Q: The target is L-dopachrome isomerase from Trichuris muris: MPMITVASSVPADQIPVEFCSLLTDLLAAMLQKPRERVVVHLMSDQRVRVGNSDEPSVVASLSSIGKIGADFNQEHLNQLCSFFRKHLNVSPKNTVVRFVDLIPINVAWNGQLRDK

The starting binder is a nanobody, numbered sequentially along its chain: EVQLQASGGGFVQPGGSLRLSCAASGYKSYYLLMGWFRQAPGKEREFVSAIVVWDPKITYYADSVKGRFTISRDNSKNTVYLQMNSLRAEDTATYYCAPAFYFSFGDFEQNDDYWGQGTQVTVSS

Structure prediction before any mutation:
Amino acid sequence: MPMITVASSVPADQIPVEFCSLLTDLLAAMLQKPRERVVVHLMSDQRVRVGNSDEPSVVASLSSIGKIGADFNQEHLNQLCSFFRKHLNVSPKNTVVRFVDLIPINVAWNGQLRDK
Amino acid sequence: EVQLQASGGGFVQPGGSLRLSCAASGYKSYYLLMGWFRQAPGKEREFVSAIVVWDPKITYYADSVKGRFTISRDNSKNTVYLQMNSLRAEDTATYYCAPAFYFSFGDFEQNDDYWGQGTQVTVSS
Repeated sequence: MPMITVASSVPADQIPVEFCSLLTDLLAAMLQKPRERVVVHLMSDQRVRVGNSDEPSVVASLSSIGKIGADFNQEHLNQLCSFFRKHLNVSPKNTVVRFVDLIPINVAWNGQLRDK
Repeated sequence: EVQLQASGGGFVQPGGSLRLSCAASGYKSYYLLMGWFRQAPGKEREFVSAIVVWDPKITYYADSVKGRFTISRDNSKNTVYLQMNSLRAEDTATYYCAPAFYFSFGDFEQNDDYWGQGTQVTVSS
């Protein structure tokens, strides 16, 4: 179950209406999962500060069962940073991403644990 | 460092075919997408086609080449191909291969950190 939370100081009216659907497409490809298994949670208009900067910013958490780790995370980051720059006008220096490799029994959806 | 070498270009008559190859050498990193881009003299570089590295059945094409060009990847995972059929004069360009960034359906950008020499394709009588 791929999931991303995106907290951003960017106002909602500056974010494309299709942002979440486009990010769903990207995550499905990145994490090698069906689009219907992807969850995108966008929080606009947030108070987000990266270091001492008042520039537009993103704090994101990307979690999945597998395809997270040393062999994947740099490319995930490259795709996400380019995507956020394009659609949110947020630079990589103001983008923080936490990667979480999920254990299947710690994920649930549709009334069931994802260990099946 | 990764070096991407495009090859297989040449001179061909309209309606003809060519097959381009993109081979990677040096240290290899994981890439989500590999793409073909082209640049004609006096024009900006444009997207041609892309392929998802881990699932080569997932492919993308610019509208101008859809139905005529086919991107594919060798099972060895070292080489990406572009089969170009029904070539036209407007396909004349230098073709480059590079990792790509996805923005939306049909909107891809070349990763500028990875570039090599392109291969010339000339479609002329």

Where do they meet?

A: On a mostly helical surface spanning target residues 22 to 35 and 71 to 87, reached chiefly by CDR3, with help from CDR1 and CDR2. All structures and binding effects here are computed, with no experimental test.

Q: The first variant replaces L with Q at position 33 in CDR1, and D with S at 107 in CDR3. L33 grazes target Q79, and D107 forms a salt bridge with target K86. Does it at least match the start?

A: No, it is predicted to fall far short, with no reliable placement. Losing the salt bridge may hurt, but the replacements' effects cannot be separated.

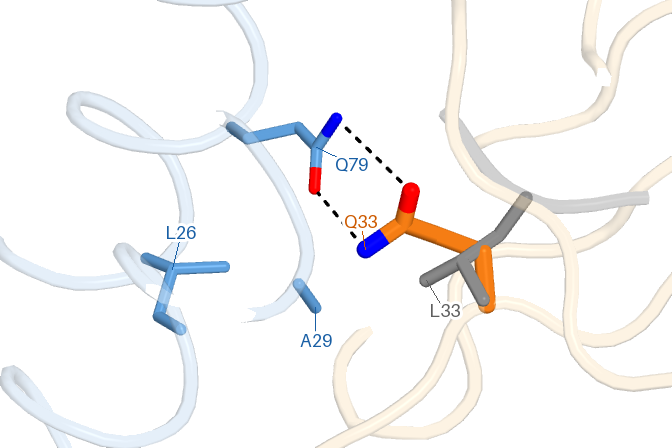
L to Q at position 33 near target L26, A29 and Q79, with the old side chain gray, the new orange and target residues blue. These views use one predicted model apiece and draw its polar contacts as dashes; the text follows the consensus of the predictions, so the two can differ.

Q: Y102 in CDR3 rests against target D25 and L26, its backbone hydrogen-bonded to Q79. Does Y to F at position 102 weaken binding?

A: No, predicted binding is stronger, and F102 is kept. It retains those contacts and adds target L22 and F83, while binder W54 shifts from target A29 to F72. Without the hydroxyl, the ring probably settles better among these nonpolar side chains.

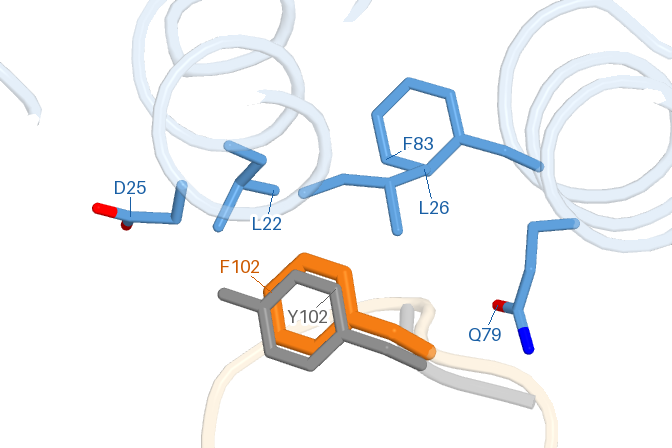
Y to F at position 102, with target L22, D25, L26, Q79 and F83.

Q: Take F to D at position 102, in that patch, with F to T at 103, where the ring meets target S82 and K86 and the backbone bonds to H87. Is this preferred?

A: No, the best design so far is predicted to bind far better, and the variant's position is uncertain. A carboxylate among nonpolar residues and beside target D25 is plausibly costly, though T103 may contribute.

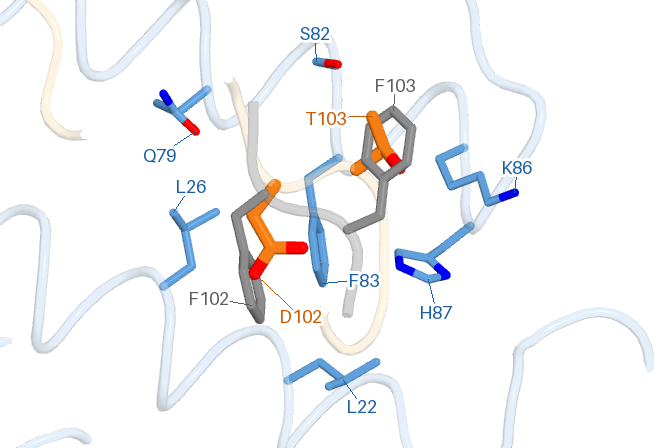
F to D at position 102 and F to T at 103, overlaid on the earlier pose near target L26, F83 and K86.

Q: F102 touches target L22, D25, L26 and F83. Is binding lower or higher after F to L at position 102?

A: Much lower, by prediction. Leucine keeps only L26 and the backbone bond to Q79, and binder S104 loses target L22. Being hydrophobic seems insufficient without the ring's reach.

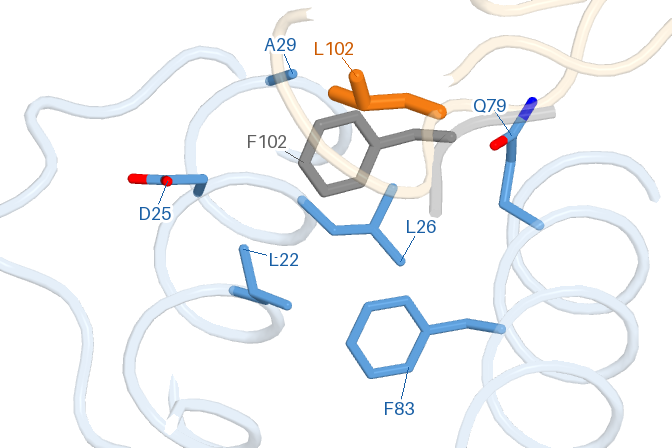
F to L at position 102, with target L22, D25, L26 and F83.

Q: F101 in CDR3 lies along target N78, Q79 and S82. Does F to W at position 101 equal the best design so far?

A: No, it is predicted to be far weaker, without a dependable pose. The larger ring may not fit against this helix.

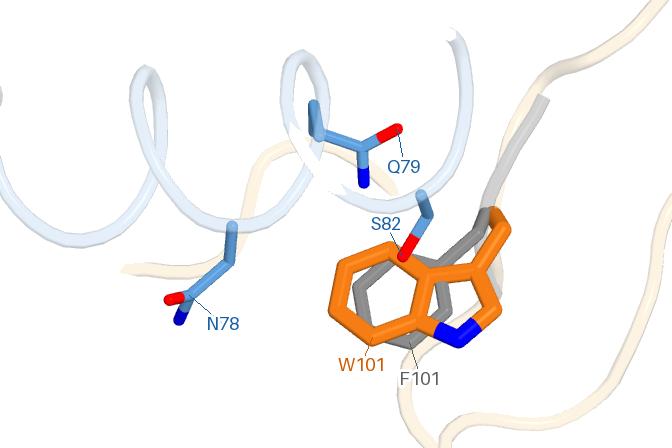
F to W at position 101, with target N78, Q79 and S82.

Q: Does F to Y at position 101, on that same helix, plus D to S at 107, the partner of target K86, weaken binding?

A: Yes, greatly, in the prediction. Y101 loses target Q79, S107 makes no steady contact, and binder F102 loses target L22 and F83. Either replacement could be responsible.

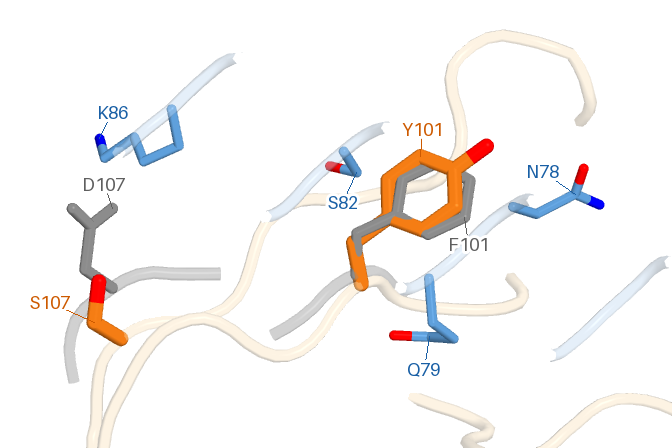
F to Y at position 101 and D to S at 107, with target N78, Q79, S82 and K86.

Q: These neighboring rings cover target residues from N78 and S82 across to L22 and L26. Is F to T at position 101 with F to I at 102 preferable?

A: No, the best design so far has far better predicted binding. No trustworthy pose emerges; the smaller, branched side chains probably cover too little surface.

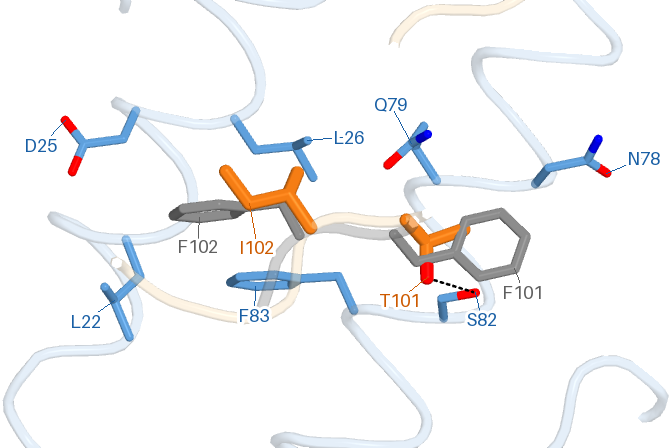
F to T at position 101 and F to I at 102, with target L22, L26, N78, S82 and F83.

Q: W54 in CDR2 contacts target Q32, K67 and F72, while F103 meets target S82 and K86. Does binding fall or rise with W to Y at position 54 and F to H at 103?

A: Predicted binding rises, and both carry forward. Y54 touches target A29 and Q32 and hydrogen-bonds to A29's backbone. H103 keeps K86 and H87 and bonds to S82's side chain and backbone; binder E109 also bonds to S82. These polar contacts may explain the gain, but neither replacement earns sole credit.

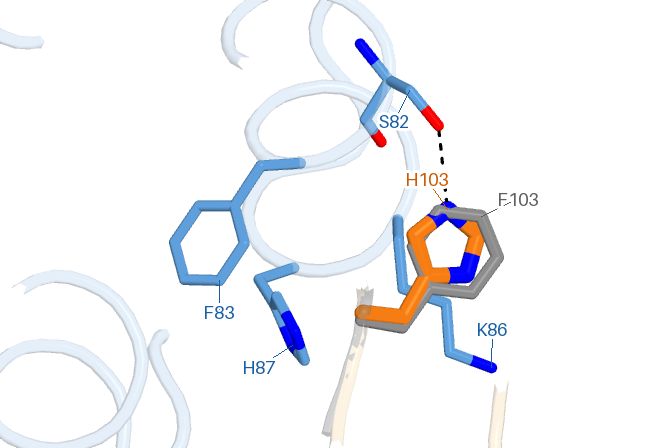
F to H at position 103, with target S82, F83, K86 and H87.

Q: Y31 in CDR1 brushes target E75, and F102 fills the nonpolar patch. Does Y to N at position 31 with F to M at 102 hold up?

A: No, predicted binding falls far short, and the placement is unreliable. Flexible methionine may substitute poorly for the ring, though N31 could also disturb CDR1.

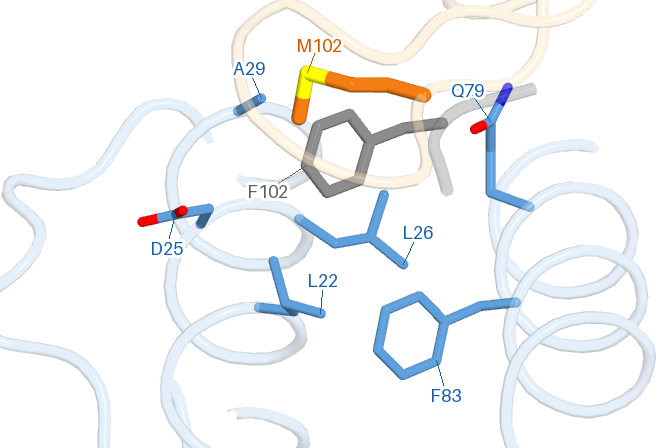
F to M at position 102, with target L22, D25, L26 and F83.

Q: Y30 in CDR1 leans on target F72 and E75, and the backbone of A100 in CDR3 bonds to target Q79. Do Y to I at position 30 and A to I at 100 make a weaker binder?

A: Yes, a far weaker one in the prediction, with no settled pose. Lost aromatic contact or crowding at 100 could explain it.

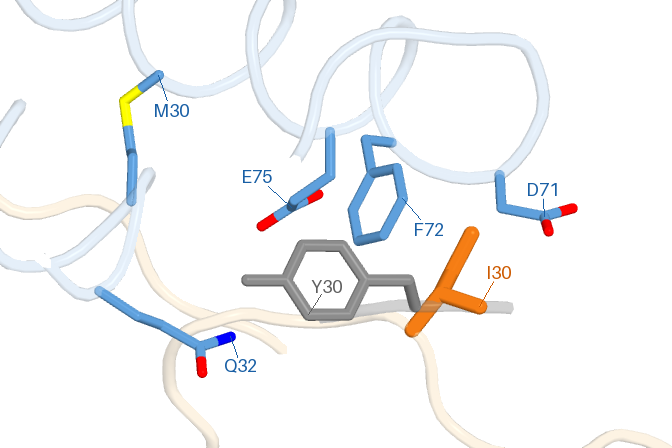
Y to I at position 30, with target M30, F72 and E75.

Q: H103 bonds to target S82, and F105 in CDR3 touches target D25. Would H to I at position 103 with F to R at 105 be preferred?

A: Yes, it is predicted to bind better, and both are kept. I103 gives up the S82 bonds but nestles against target K86 and H87, retaining the backbone bond. R105 forms a salt bridge with D25, despite the like charge of target R35 nearby. Both nonpolar contact and charge pairing may help.

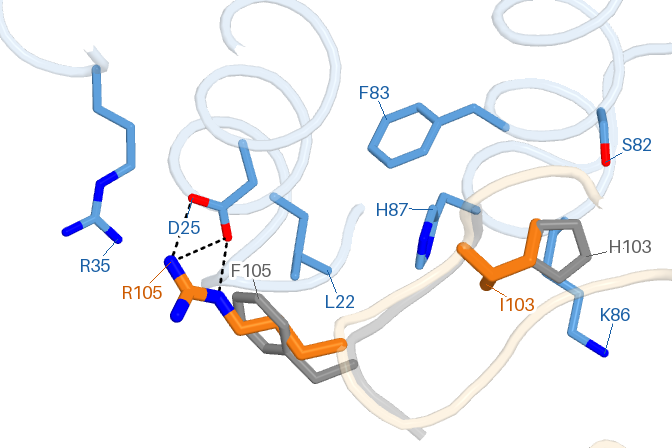
H to I at position 103 and F to R at 105, with target D25, R35, K86 and H87.

Q: With I103 against target K86 and H87, is binding lower or higher after I to L at position 103?

A: Neither; the prediction is essentially unchanged, and I103 stays. Leucine keeps K86 and the backbone bond, so the additional contact with H87 appears dispensable.

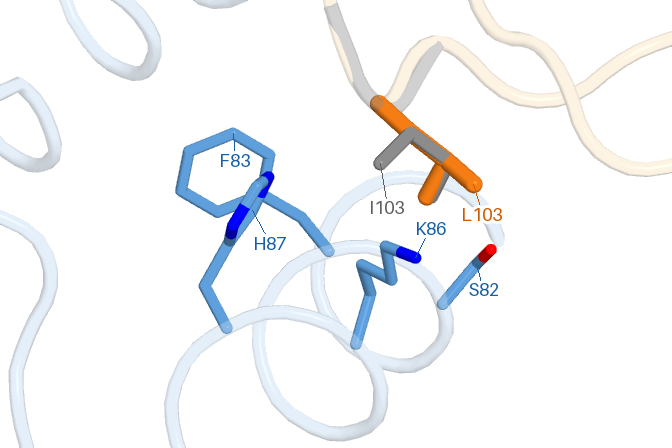
I to L at position 103, with target S82, F83, K86 and H87.

Q: Y54 bonds to target A29, and I103 touches target K86 and H87. Does Y to N at position 54 with I to T at 103 match the best design so far?

A: No, it is predicted to fall far below, with an uncertain pose. Both side chains shrink, so either may leave a gap.

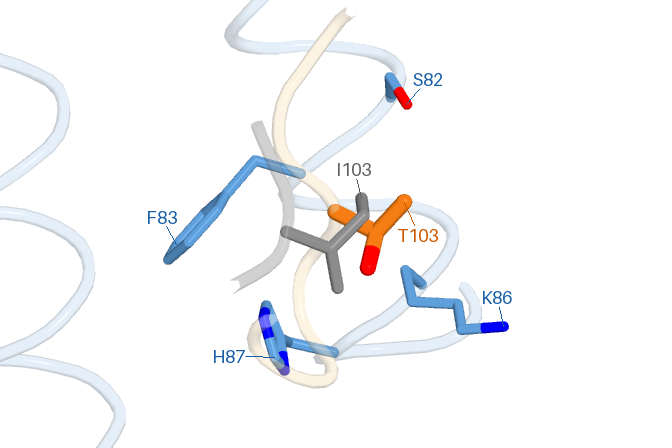
I to T at position 103, overlaid on the earlier pose near target S82, K86 and H87.

Q: Y30 meets target F72 and E75, and F102 spans target L22 to F83. Do Y to I at position 30 and F to L at 102 weaken binding?

A: Yes, predicted binding is weaker. I30 only skims E75, and L102 again keeps just L26 and its backbone bond. Binder I103 gains target S82, and binder E109 trades S82 for a salt bridge with K86, apparently too little compensation. The contacts do not explain why this drop is milder than with L102 alone earlier.

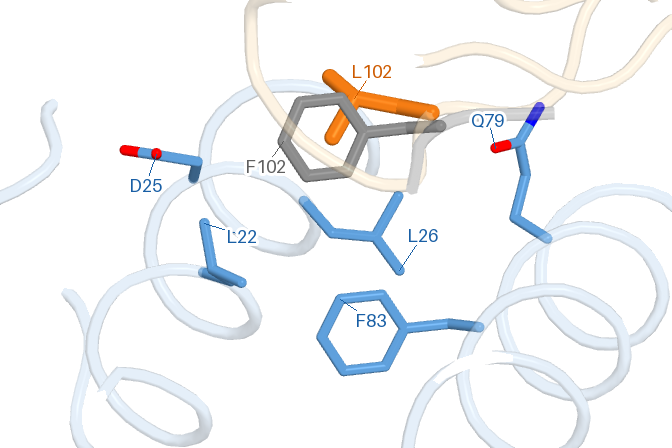
F to L at position 102, with target L22, D25, L26 and F83.

Q: Both A100 and F102 bond to target Q79 through their backbones. Is A to M at position 100 with F to L at 102 preferable?

A: No, the best design so far is far ahead in predicted binding. Both bonds survive, but methionine adds no contact and leucine loses target L22, D25 and F83, probably much of the cost.

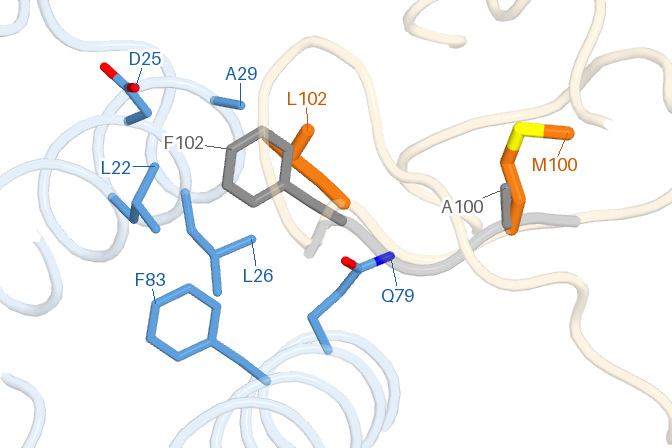
A to M at position 100 and F to L at 102, with target L22, L26, Q79 and F83.

Q: R105 pairs with target D25, close to R35. Does R to H at position 105 lower or raise binding?

A: Neither; predicted binding is about the same, and R105 stays. Histidine hydrogen-bonds to D25, perhaps offsetting the lost salt bridge by easing repulsion from R35.

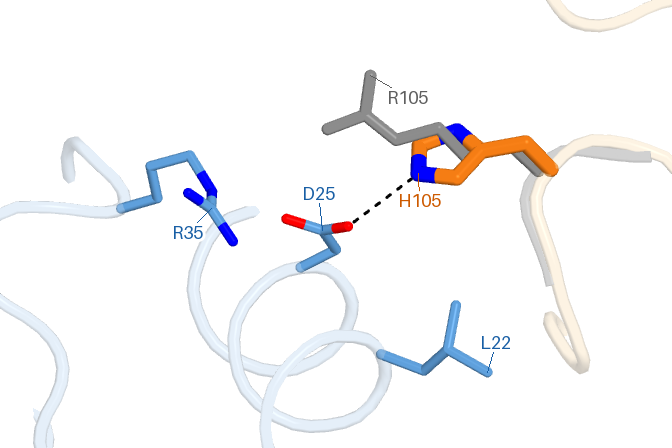
R to H at position 105, with target L22, D25 and R35.

Q: Y30 contacts target F72 and E75, and I103 contacts target K86 and H87. Is Y to I at position 30 with I to H at 103 at least as good?

A: No, it is predicted to be far worse, lacking a credible pose. H103 was accommodated earlier, which casts suspicion on I30 without isolating it.

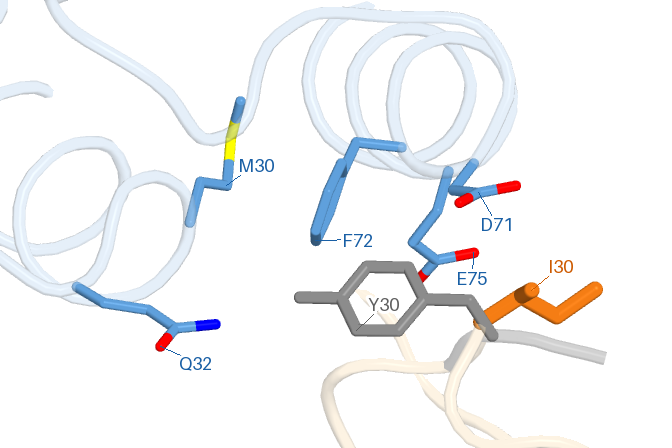
Y to I at position 30, overlaid on the earlier pose near target M30, F72 and E75.

Q: Which design is best overall?

A: The one carrying Y54, F102, I103 and R105: EVQLQASGGGFVQPGGSLRLSCAASGYKSYYLLMGWFRQAPGKEREFVSAIVVYDPKITYYADSVKGRFTISRDNSKNTVYLQMNSLRAEDTATYYCAPAFFISRGDFEQNDDYWGQGTQVTVSS

It is predicted to bind far better than the start, with a confidently modeled interface.

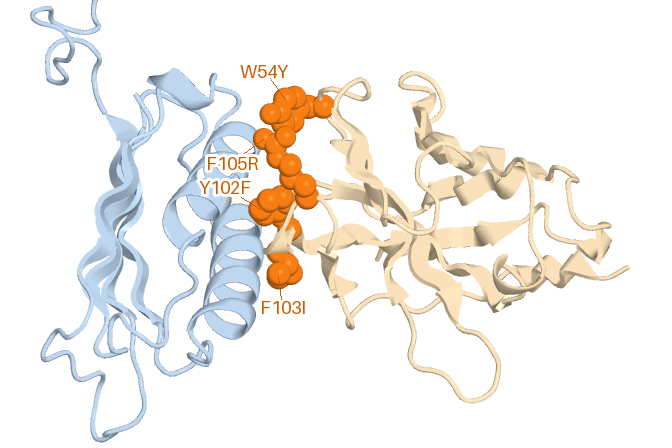
The final complex, target pale blue and binder pale orange, with side chains that differ from the start as orange spheres.

Q: What does this target want from a binder?

A: The predictions most clearly favor phenylalanine at binder position 102, against target L22, L26 and F83, with F101 beside it. The backbones of binder residues 100 and 102 bond to target Q79, and that of 103 to H87. Isoleucine or leucine suits 103, and arginine or histidine at 105 partners target D25.

Binder Y30 covers target F72, L32 sits against A29, M30, E75 and Q79, Y54 bonds to A29, and E109 engages S82 and R85.

The predictions disfavor leucine at 102 and tryptophan at 101. Other nonaromatic residues at 102, isoleucine at 30, bulk at 100, threonine at 103 and serine at 107 also look risky, though each appears only alongside another replacement.